Student: The target is a bacterial Ltp family lipoprotein, with this sequence: MTGFSRDGLIDQLSSPYGDGYDRDDATVAVDSLSVDWNEQAVRSARQYLEMSGFSCRGLIEQLSSDFGEKFTRSQATYGARQAGAC

The starting nanobody, numbered sequentially along its chain, is: QVQLQESGGGLVQAGGSLRLSCAASGSIASILLRGWYRQAPGKQRELLASILSAGGINYADSVKDRFTISRDNAKNTVYLQINSLKPEDTAVYYCNSYIRGGGGDIDEYWGQGTQVTVSS

Here is the predicted structure of the unmutated complex.
């Protein structure tokens, strides 16, 4: 199962390629969840390491970028460290 | 529902260059990782270069001075410039991509490969 950041999940739920929810409604739904976003970052980091090898810095940038997984930098750093890339 | 198409392979003299291209088409929400691999007869497929959606690039040590990965995101295309070719670079070259679909899952896709043959 793919890990999602808060913002990534909102984007997925409100995407015209996905469920197509109104973005305000998707935000309310995601913010109502009891989610450990740090543990989601760990899941995502492990998934990336299964795809290919990455440096600590490279993985953190991928996890925290608007062009990647959209975790906060703190969450991305936690995920990369727990997954063993750092 | 996603297809990757390589092009740009062929026969080239040692010392020459080729530019390989890999275009992605279909239902694509985002492309997260693109890579180039090669496989020579009797050998394992090896990673040559990869590029993350955030821009991070990795090269295999064996090729980092001769090969350059780049991309054109508007065309969903990744390139591999392969310079100073040697007979030992003869292989089928594959592109690969990890792509997030509309359902949010990330899936791995491979092209069918393009032959590069380097003569002395």
């Amino acid at each position: 199962m793919t890990g999602f950041s808060r913002d990534g999940l909102i984007d997925q739920l409100s995407s015209p390629y996905g469920d197509g929810y109104d973005r305000d409604d998707a935000t309310v739904a995601v913010d109502s969840l009891s989610v450990d976003w740090n543990e989601q970052a760990v899941r995502s980091a492990r998934q990336y390491l299964e795809m290919s090898g990455f440096s600590c810095r490279g993985l953190i940038e991928q996890l925290s970028s608007d062009f990647g997984e959209k975790f906060t930098r703190s969450q991305a750093t936690y995920g990369a460290r727990q997954a063993g890339a750092c | 529902q996603v297809q990757l198409q390589e092009s740009g392979g062929g026969l080239v003299q040692a010392g020459g260059s080729l530019r390989l291209s890999c275009a992605a088409s279909g239902s694509i929400a985002s492309i997260l990782l693109r890579g180039w691999y090669r496989q020579a007869p009797g050998k394992q497929r090896e990673l040559l270069a990869s590029i993350l959606s955030a821009g991070g690039i990795n090269y295999a040590d064996s090729v980092k001075d001769r090969f350059t990965i780049s991309r054109d995101n508007a065309k969903n295309t990744v390139y591999l410039q392969i310079n100073s070719l040697k007979p030992e670079d003869t292989a089928v070259y594959y592109c690969n991509s990890y792509i997030r679909g509309g359902g949010g899952d990330i899936d791995e896709y491979w092209g069918q490969g393009t032959q590069v043959t380097v003569s002395s």

Tutor: Every structure here is a computed model, and every binding outcome is a prediction rather than a measurement.

Student: Is predicted binding to the target preserved, improved, or reduced following the binder mutations R100G/G101Y/G104F?

Tutor: Reduced, so the starting design remains the incumbent, our best so far. In CDR3, removing R100 removes a salt bridge to target E69, and binder G102 loses its backbone hydrogen bond to target Q12. The new F104 packs against target F4, L9 and Q12, and binder S50 gains a hydrogen bond to target S52, while Y101 only grazes the target. The gains apparently cannot replace the lost polar contacts.

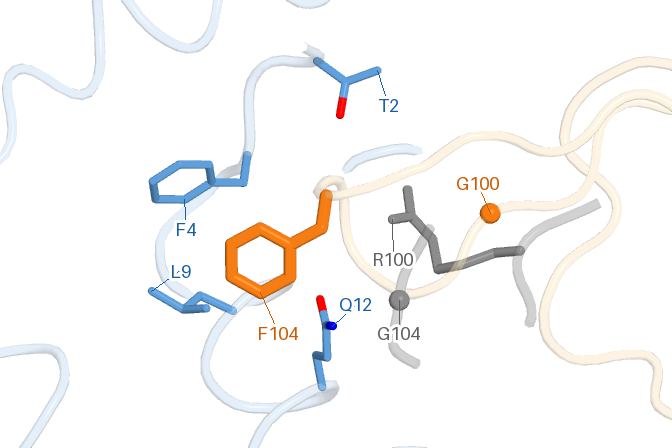
G104F and R100G near target T2, F4, L9 and Q12, with the old binder laid onto the new pose, old side chains gray, new ones orange and target residues blue. The close-ups each come from a single predicted structure, whose polar contacts are dashed; some don't hold up in repeat predictions, and the text doesn't count them.

Student: True or false: the L52N/R100T/G102L variant would be expected to outperform the incumbent in binding.

Tutor: False, it is predicted to underperform badly. The variant has no reliable pose, so we know only what it replaces: L52 in CDR2 lying against target Y48, F54 and Q62, the R100 salt bridge, and a glycine bonded to target Q12. Polar asparagine may suit that aromatic patch poorly, but this step cannot separate the mutations.

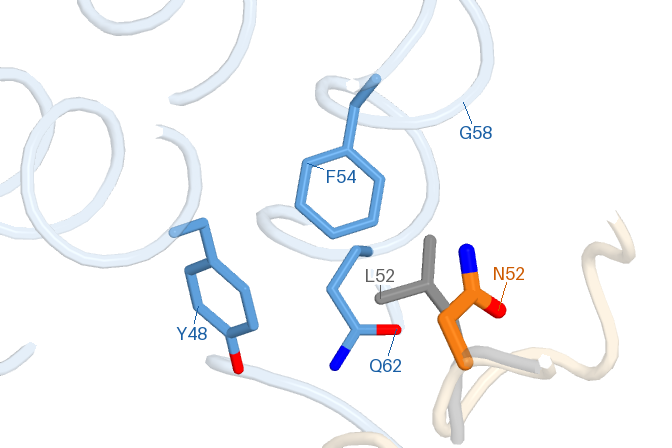
L52N laid onto the earlier design's pose, beside target Y48, F54, G58 and Q62.

Student: Could you help me understand the effect of L52F/G56I on how well the binder recognises the target?

Tutor: Predicted recognition improves, making this the incumbent. F52 keeps the leucine's partners and adds target S52. Also in CDR2, G56 has no stable contact, whereas I56 rests on target G58 and Q62. A helical glycine such as G58 leaves room for a hydrophobic side chain to approach, though either mutation could supply the gain.

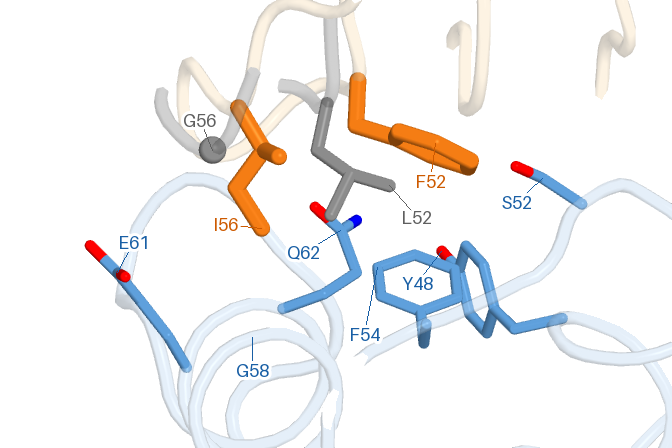
L52F and G56I with target Y48, S52, F54, G58, E61 and Q62.

Student: Where does R100K/G102M/G104M stand relative to the incumbent in predicted binding?

Tutor: Far behind. In the incumbent, R100 hydrogen-bonds to target T2 and lies against F4 as well as pairing with E69. Lysine keeps only the salt bridge. Binder M102 loses the backbone bond to target Q12, while M104 adds packing on target F4 and Q12. Arginine's broad, flat end may offer more than charge, although the methionines could also be costly.

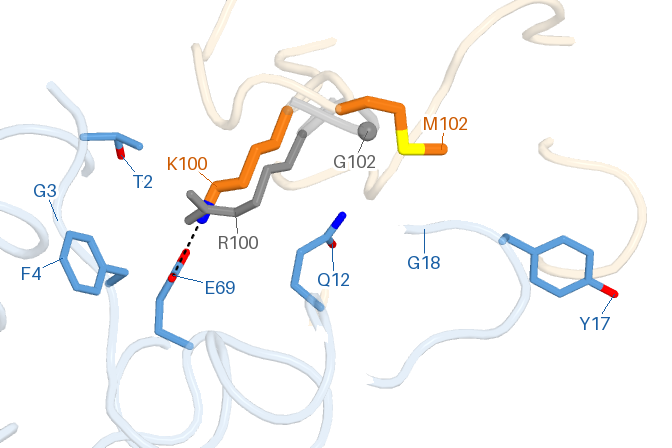
R100K and G102M with target T2, F4, Q12, Y17 and E69.

Student: Is modelled binding preserved, improved, or reduced following G26T/L33N/G102D?

Tutor: Reduced. In CDR1, G26 and L33 brush target Y17 and M51 respectively, and neither replacement holds a contact. Binder D102 keeps the backbone bond to target Q12, and new contacts even appear at binder F52, I56 and N58. The contacts do not readily explain this decline.

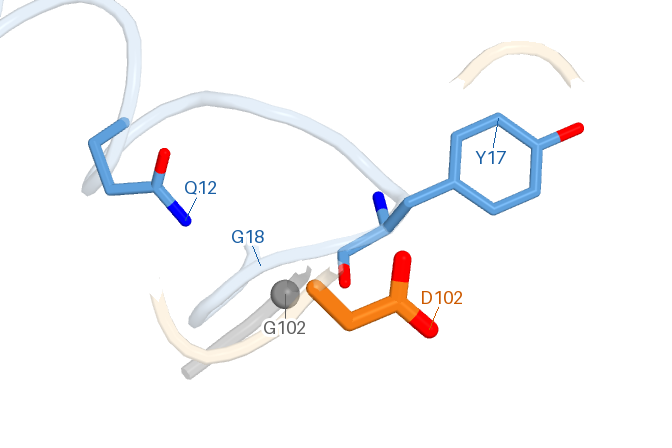
G102D with target Q12, Y17 and G18.

Student: True or false: L32Q/G101Y/I106L would outperform the incumbent in predicted binding.

Tutor: False, it would underperform by a wide margin. Binder Q32 retains the leucine's packing on target Y48 and adds hydrogen bonds to Y48, E69 and the G68 backbone. Binder L106 keeps target M51 and adds T2. However, the incumbent's G101 has a backbone bond to target Q12, which tyrosine loses. That loss may matter, and the new hydrogen bonds may earn little, since polar groups must shed water to form them.

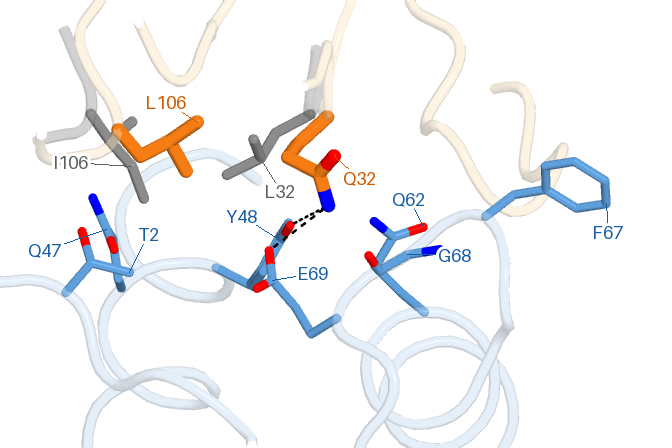
L32Q and I106L with target T2, Q47, Y48, G68 and E69.

Student: I wonder how A29Y/S30R/L33Y affects recognition of the target.

Tutor: Recognition is predicted to improve, and all three CDR1 mutations carry forward. Where A29 merely grazes the surface, Y29 lies against target Q12, S15 and Y17. R30 reaches the backbone of target G68 with a hydrogen bond that serine lacks, and Y33 turns a glancing contact with target M51 into real packing. Binder F52 and I56 also gain target M51 and F54 respectively. Larger side chains seem to close gaps, with the credit belonging to the set.

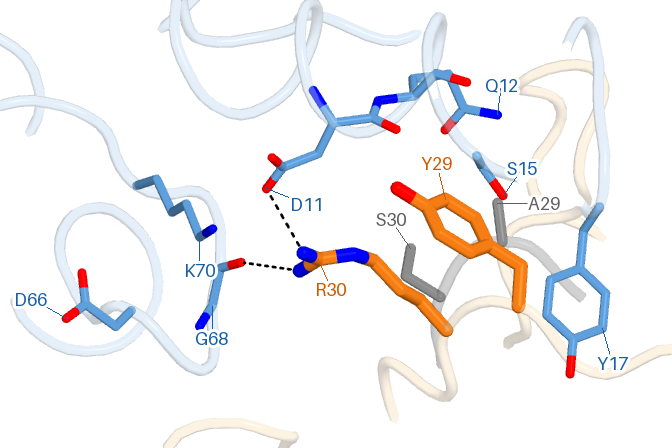
A29Y and S30R with target D11, Q12, S15, Y17 and G68.

Student: Where does the F52L variant stand against this incumbent?

Tutor: Ahead in predicted binding, so it takes over. The restored leucine keeps target Y48, F54 and Q62 but gives up M51 and S52. Meanwhile target F54 gains binder Y33 as a partner and loses I56. Perhaps the smaller residue lets Y33 settle in. This also suggests that G56I drives the earlier L52F/G56I gain, although CDR1 differs between the two steps.

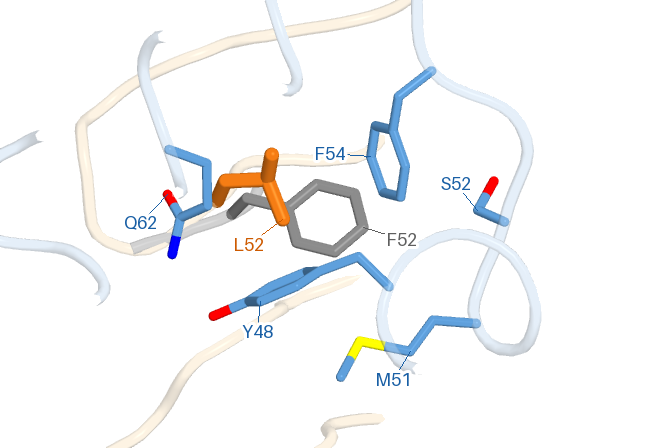
F52L with target Y48, M51, S52, F54 and Q62.

Student: Following Y29I/G102M, is binding expected to be preserved, improved, or reduced?

Tutor: Greatly reduced. The incumbent's Y29 hydrogen-bonds to the backbone of target D11 and covers Q12, S15 and Y17, while isoleucine reaches only Y17. Binder M102 keeps its backbone bond and also meets target Y17, and CDR2 gains contacts with target E61 and Q62. Losing tyrosine's ring and hydroxyl is a plausible cause, though it is not isolated.

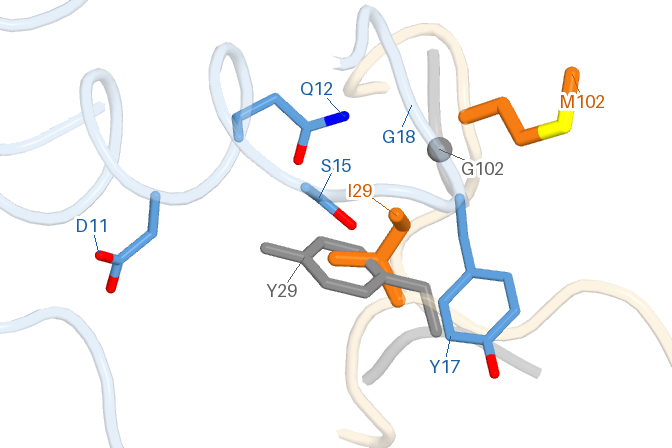
Y29I and G102M with target D11, Q12, S15, Y17 and G18.

Student: True or false: Y98E would bind the target better than the incumbent.

Tutor: False, it is predicted to do far worse. Y98 in CDR3 rests on target M51, and with glutamate the complex cannot be placed with confidence. Methionine's flexible, sulfur-containing side chain pairs well with aromatic rings, so a charged carboxylate is probably a poor neighbour.

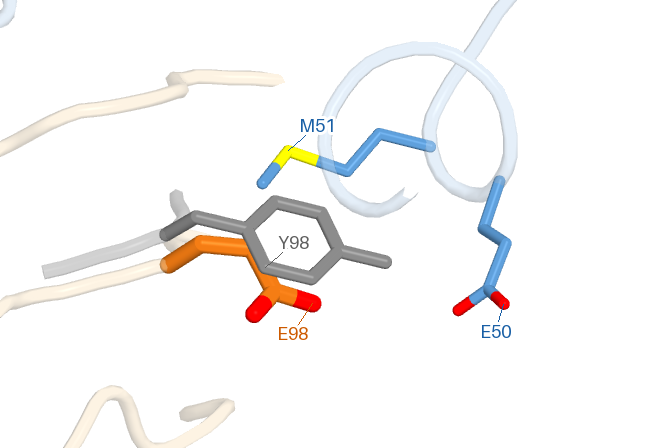
Y98E with target E50 and M51.

Student: Help me understand what L52Y/I56F/G102Y does to recognition.

Tutor: Predicted recognition suffers severely. Binder Y52 adds packing on target M51 and S52, plus a bond to the latter's backbone, and Y102 adds target S15, Y17 and G18. But F56 trades target E61 and Q62 for F54, binder Y29 loses target Y17, and binder Y33 loses target F54. The new rings appear to compete for surface their neighbours already cover.

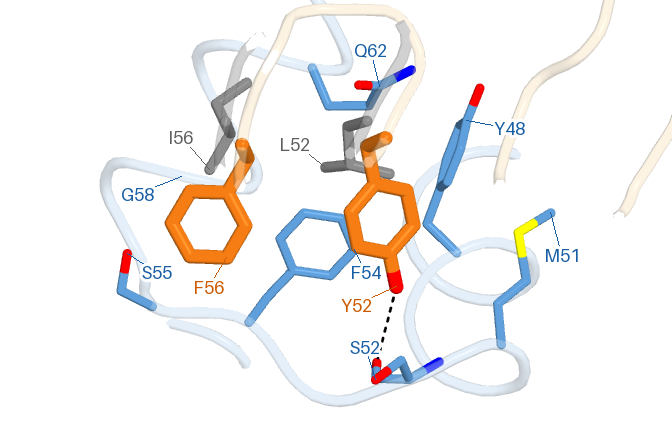
L52Y and I56F with target Y48, M51, S52, F54, G58 and Q62.

Student: Where do the predictions place R30K/Y33L/G101P relative to the incumbent?

Tutor: Far behind. K30 bonds to the backbone of target G68, whereas R30 in this incumbent only skims target D11. Yet L33 keeps just target M51 out of the tyrosine's M51, S52 and F54. In CDR3, both backbone bonds to target Q12 disappear, as does I106's packing on target M51. Proline restricts the backbone and lacks an amide hydrogen, so it may reshape that loop.

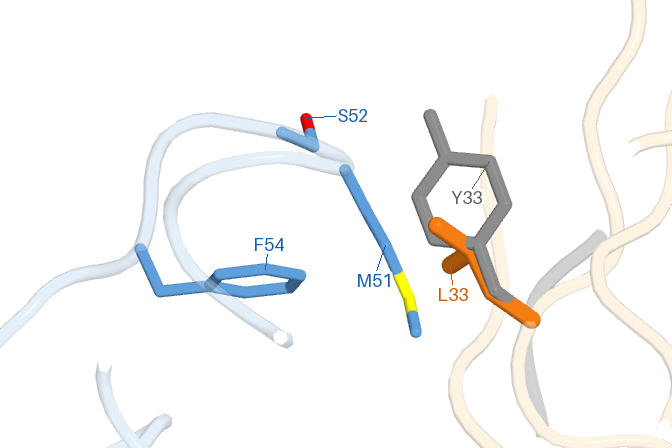
Y33L with target M51, S52 and F54.

Student: Does I28M/L52W leave predicted binding preserved, improved, or reduced?

Tutor: Reduced. Binder position 28 hardly reaches target Y17 with either residue. W52 spreads beyond the leucine's partners onto target M51 and S52, while binder Y33 loses both of those and F54. As with phenylalanine and tyrosine, a ring at binder position 52 seems to gain surface at Y33's expense.

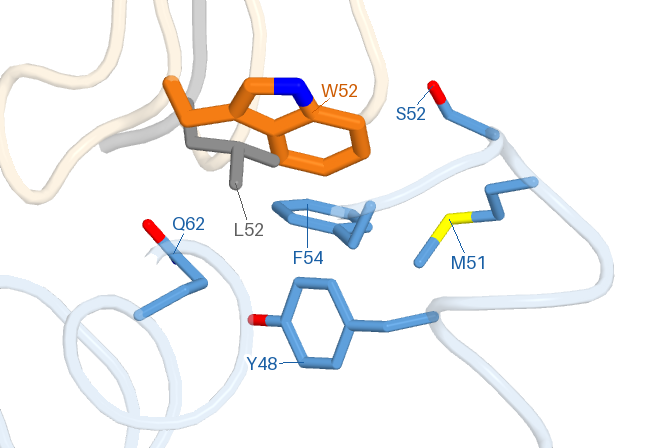
L52W with target Y48, M51, S52, F54 and Q62.

Student: True or false: the Y98L variant would beat the incumbent in modelled binding.

Tutor: False, it would fall far short. L98 still meets target M51 and adds Q47, but the surroundings shift. Binder I106 moves from target M51 to Q47, binder E108 arrives on M51, and target Q62 loses binder I56 while gaining a backbone bond from S53. Together with Y98E, this suggests that tyrosine's shape matters and hydrophobicity alone is insufficient.

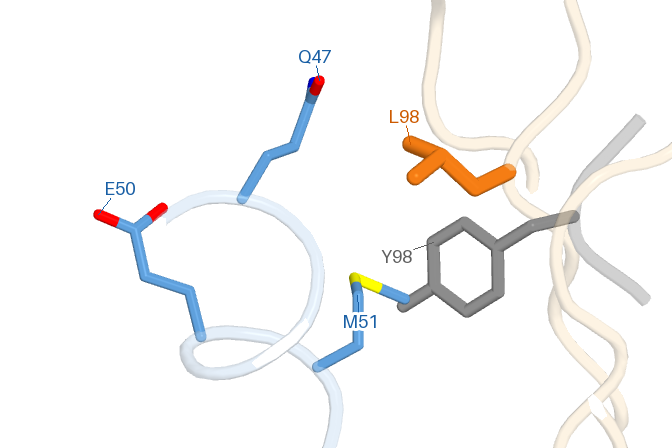
Y98L with target Q47, E50 and M51.

Student: What effect does Y29V/I56L/G103F have on how well the binder recognises the target?

Tutor: Recognition is predicted to suffer greatly. V29 retains the tyrosine's packing partners but loses the bond to target D11. L56 only brushes target G58, where isoleucine covers G58, E61 and Q62, and F103 is as marginal as the glycine it replaces. Binder Y33 also loses its packing, although R30 and A54 gain contacts. Both CDR1 and CDR2 seem to fit less well, but no mutation can be singled out.

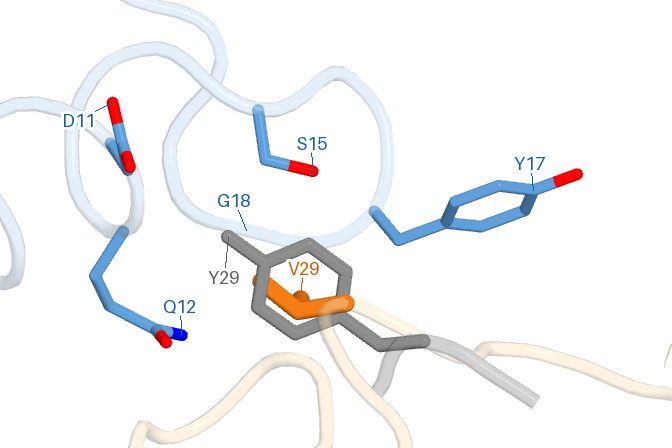
Y29V with target D11, Q12, S15, Y17 and G18.

Student: Where does G101L stand relative to the incumbent in binding?

Tutor: Behind, according to the prediction. L101 keeps the backbone bond to target Q12 but adds no packing, and binder I106 loses target M51. Glycine may permit a CDR3 shape that larger residues disturb, which would also fit the steps with tyrosine or proline here.

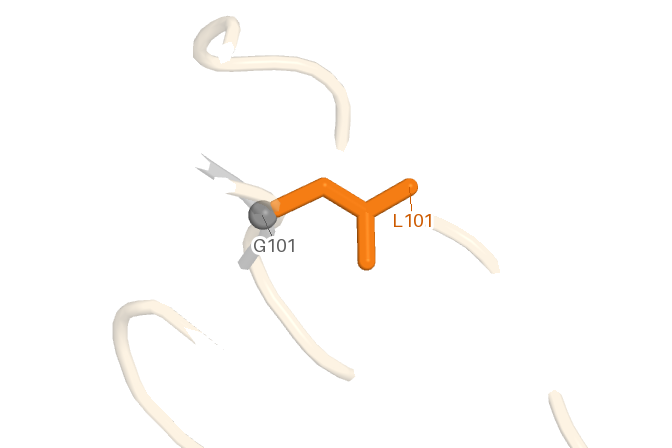
G101L, with no target residue close enough to be drawn.

Student: Which design is best overall?

Tutor: The incumbent established by F52L, which differs from the start by A29Y/S30R/L33Y/G56I. It has a confidently modelled interface and is predicted to bind far better than the starting nanobody. Its sequence is: QVQLQESGGGLVQAGGSLRLSCAASGSIYRILYRGWYRQAPGKQRELLASILSAGIINYADSVKDRFTISRDNAKNTVYLQINSLKPEDTAVYYCNSYIRGGGGDIDEYWGQGTQVTVSS

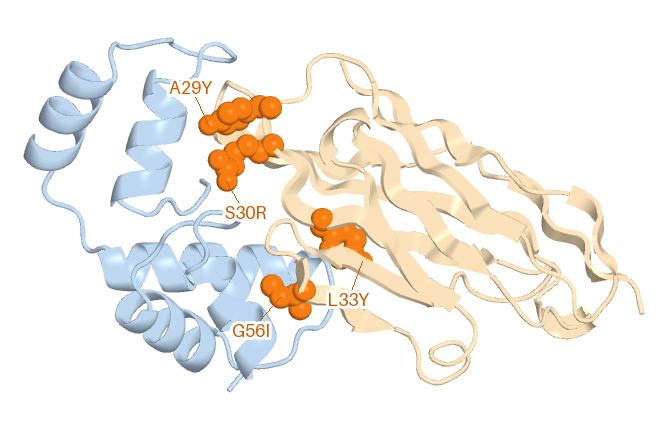
The final complex, target pale blue and binder pale orange, with side chains that differ from the start as orange spheres.

Student: What does this target want from a binder?

Tutor: The predictions favor covering the target's Y48, M51 and F54 patch with side chains that fit together: tyrosines at binder positions 33 and 98, leucine at 52 and isoleucine at 106. Nearby, binder I56 covers the target helix at G58, E61 and Q62, while binder S53 and A54 hydrogen-bond to Q62. Around target Q12, they favor tyrosine at binder position 29 and glycines at 101 and 102 that bond through their backbones. Binder R100 links target T2, F4 and E69.

Single mutations argue against phenylalanine at binder position 52, glutamate or leucine at 98, and leucine at 101. Combined mutations suggest, less firmly, avoiding other rings at 52, smaller residues at 29 and 33, replacements for R100 or I56, and bulk in the CDR3 glycine run. Added contacts tend not to improve predicted binding when they displace a neighbour that already fits.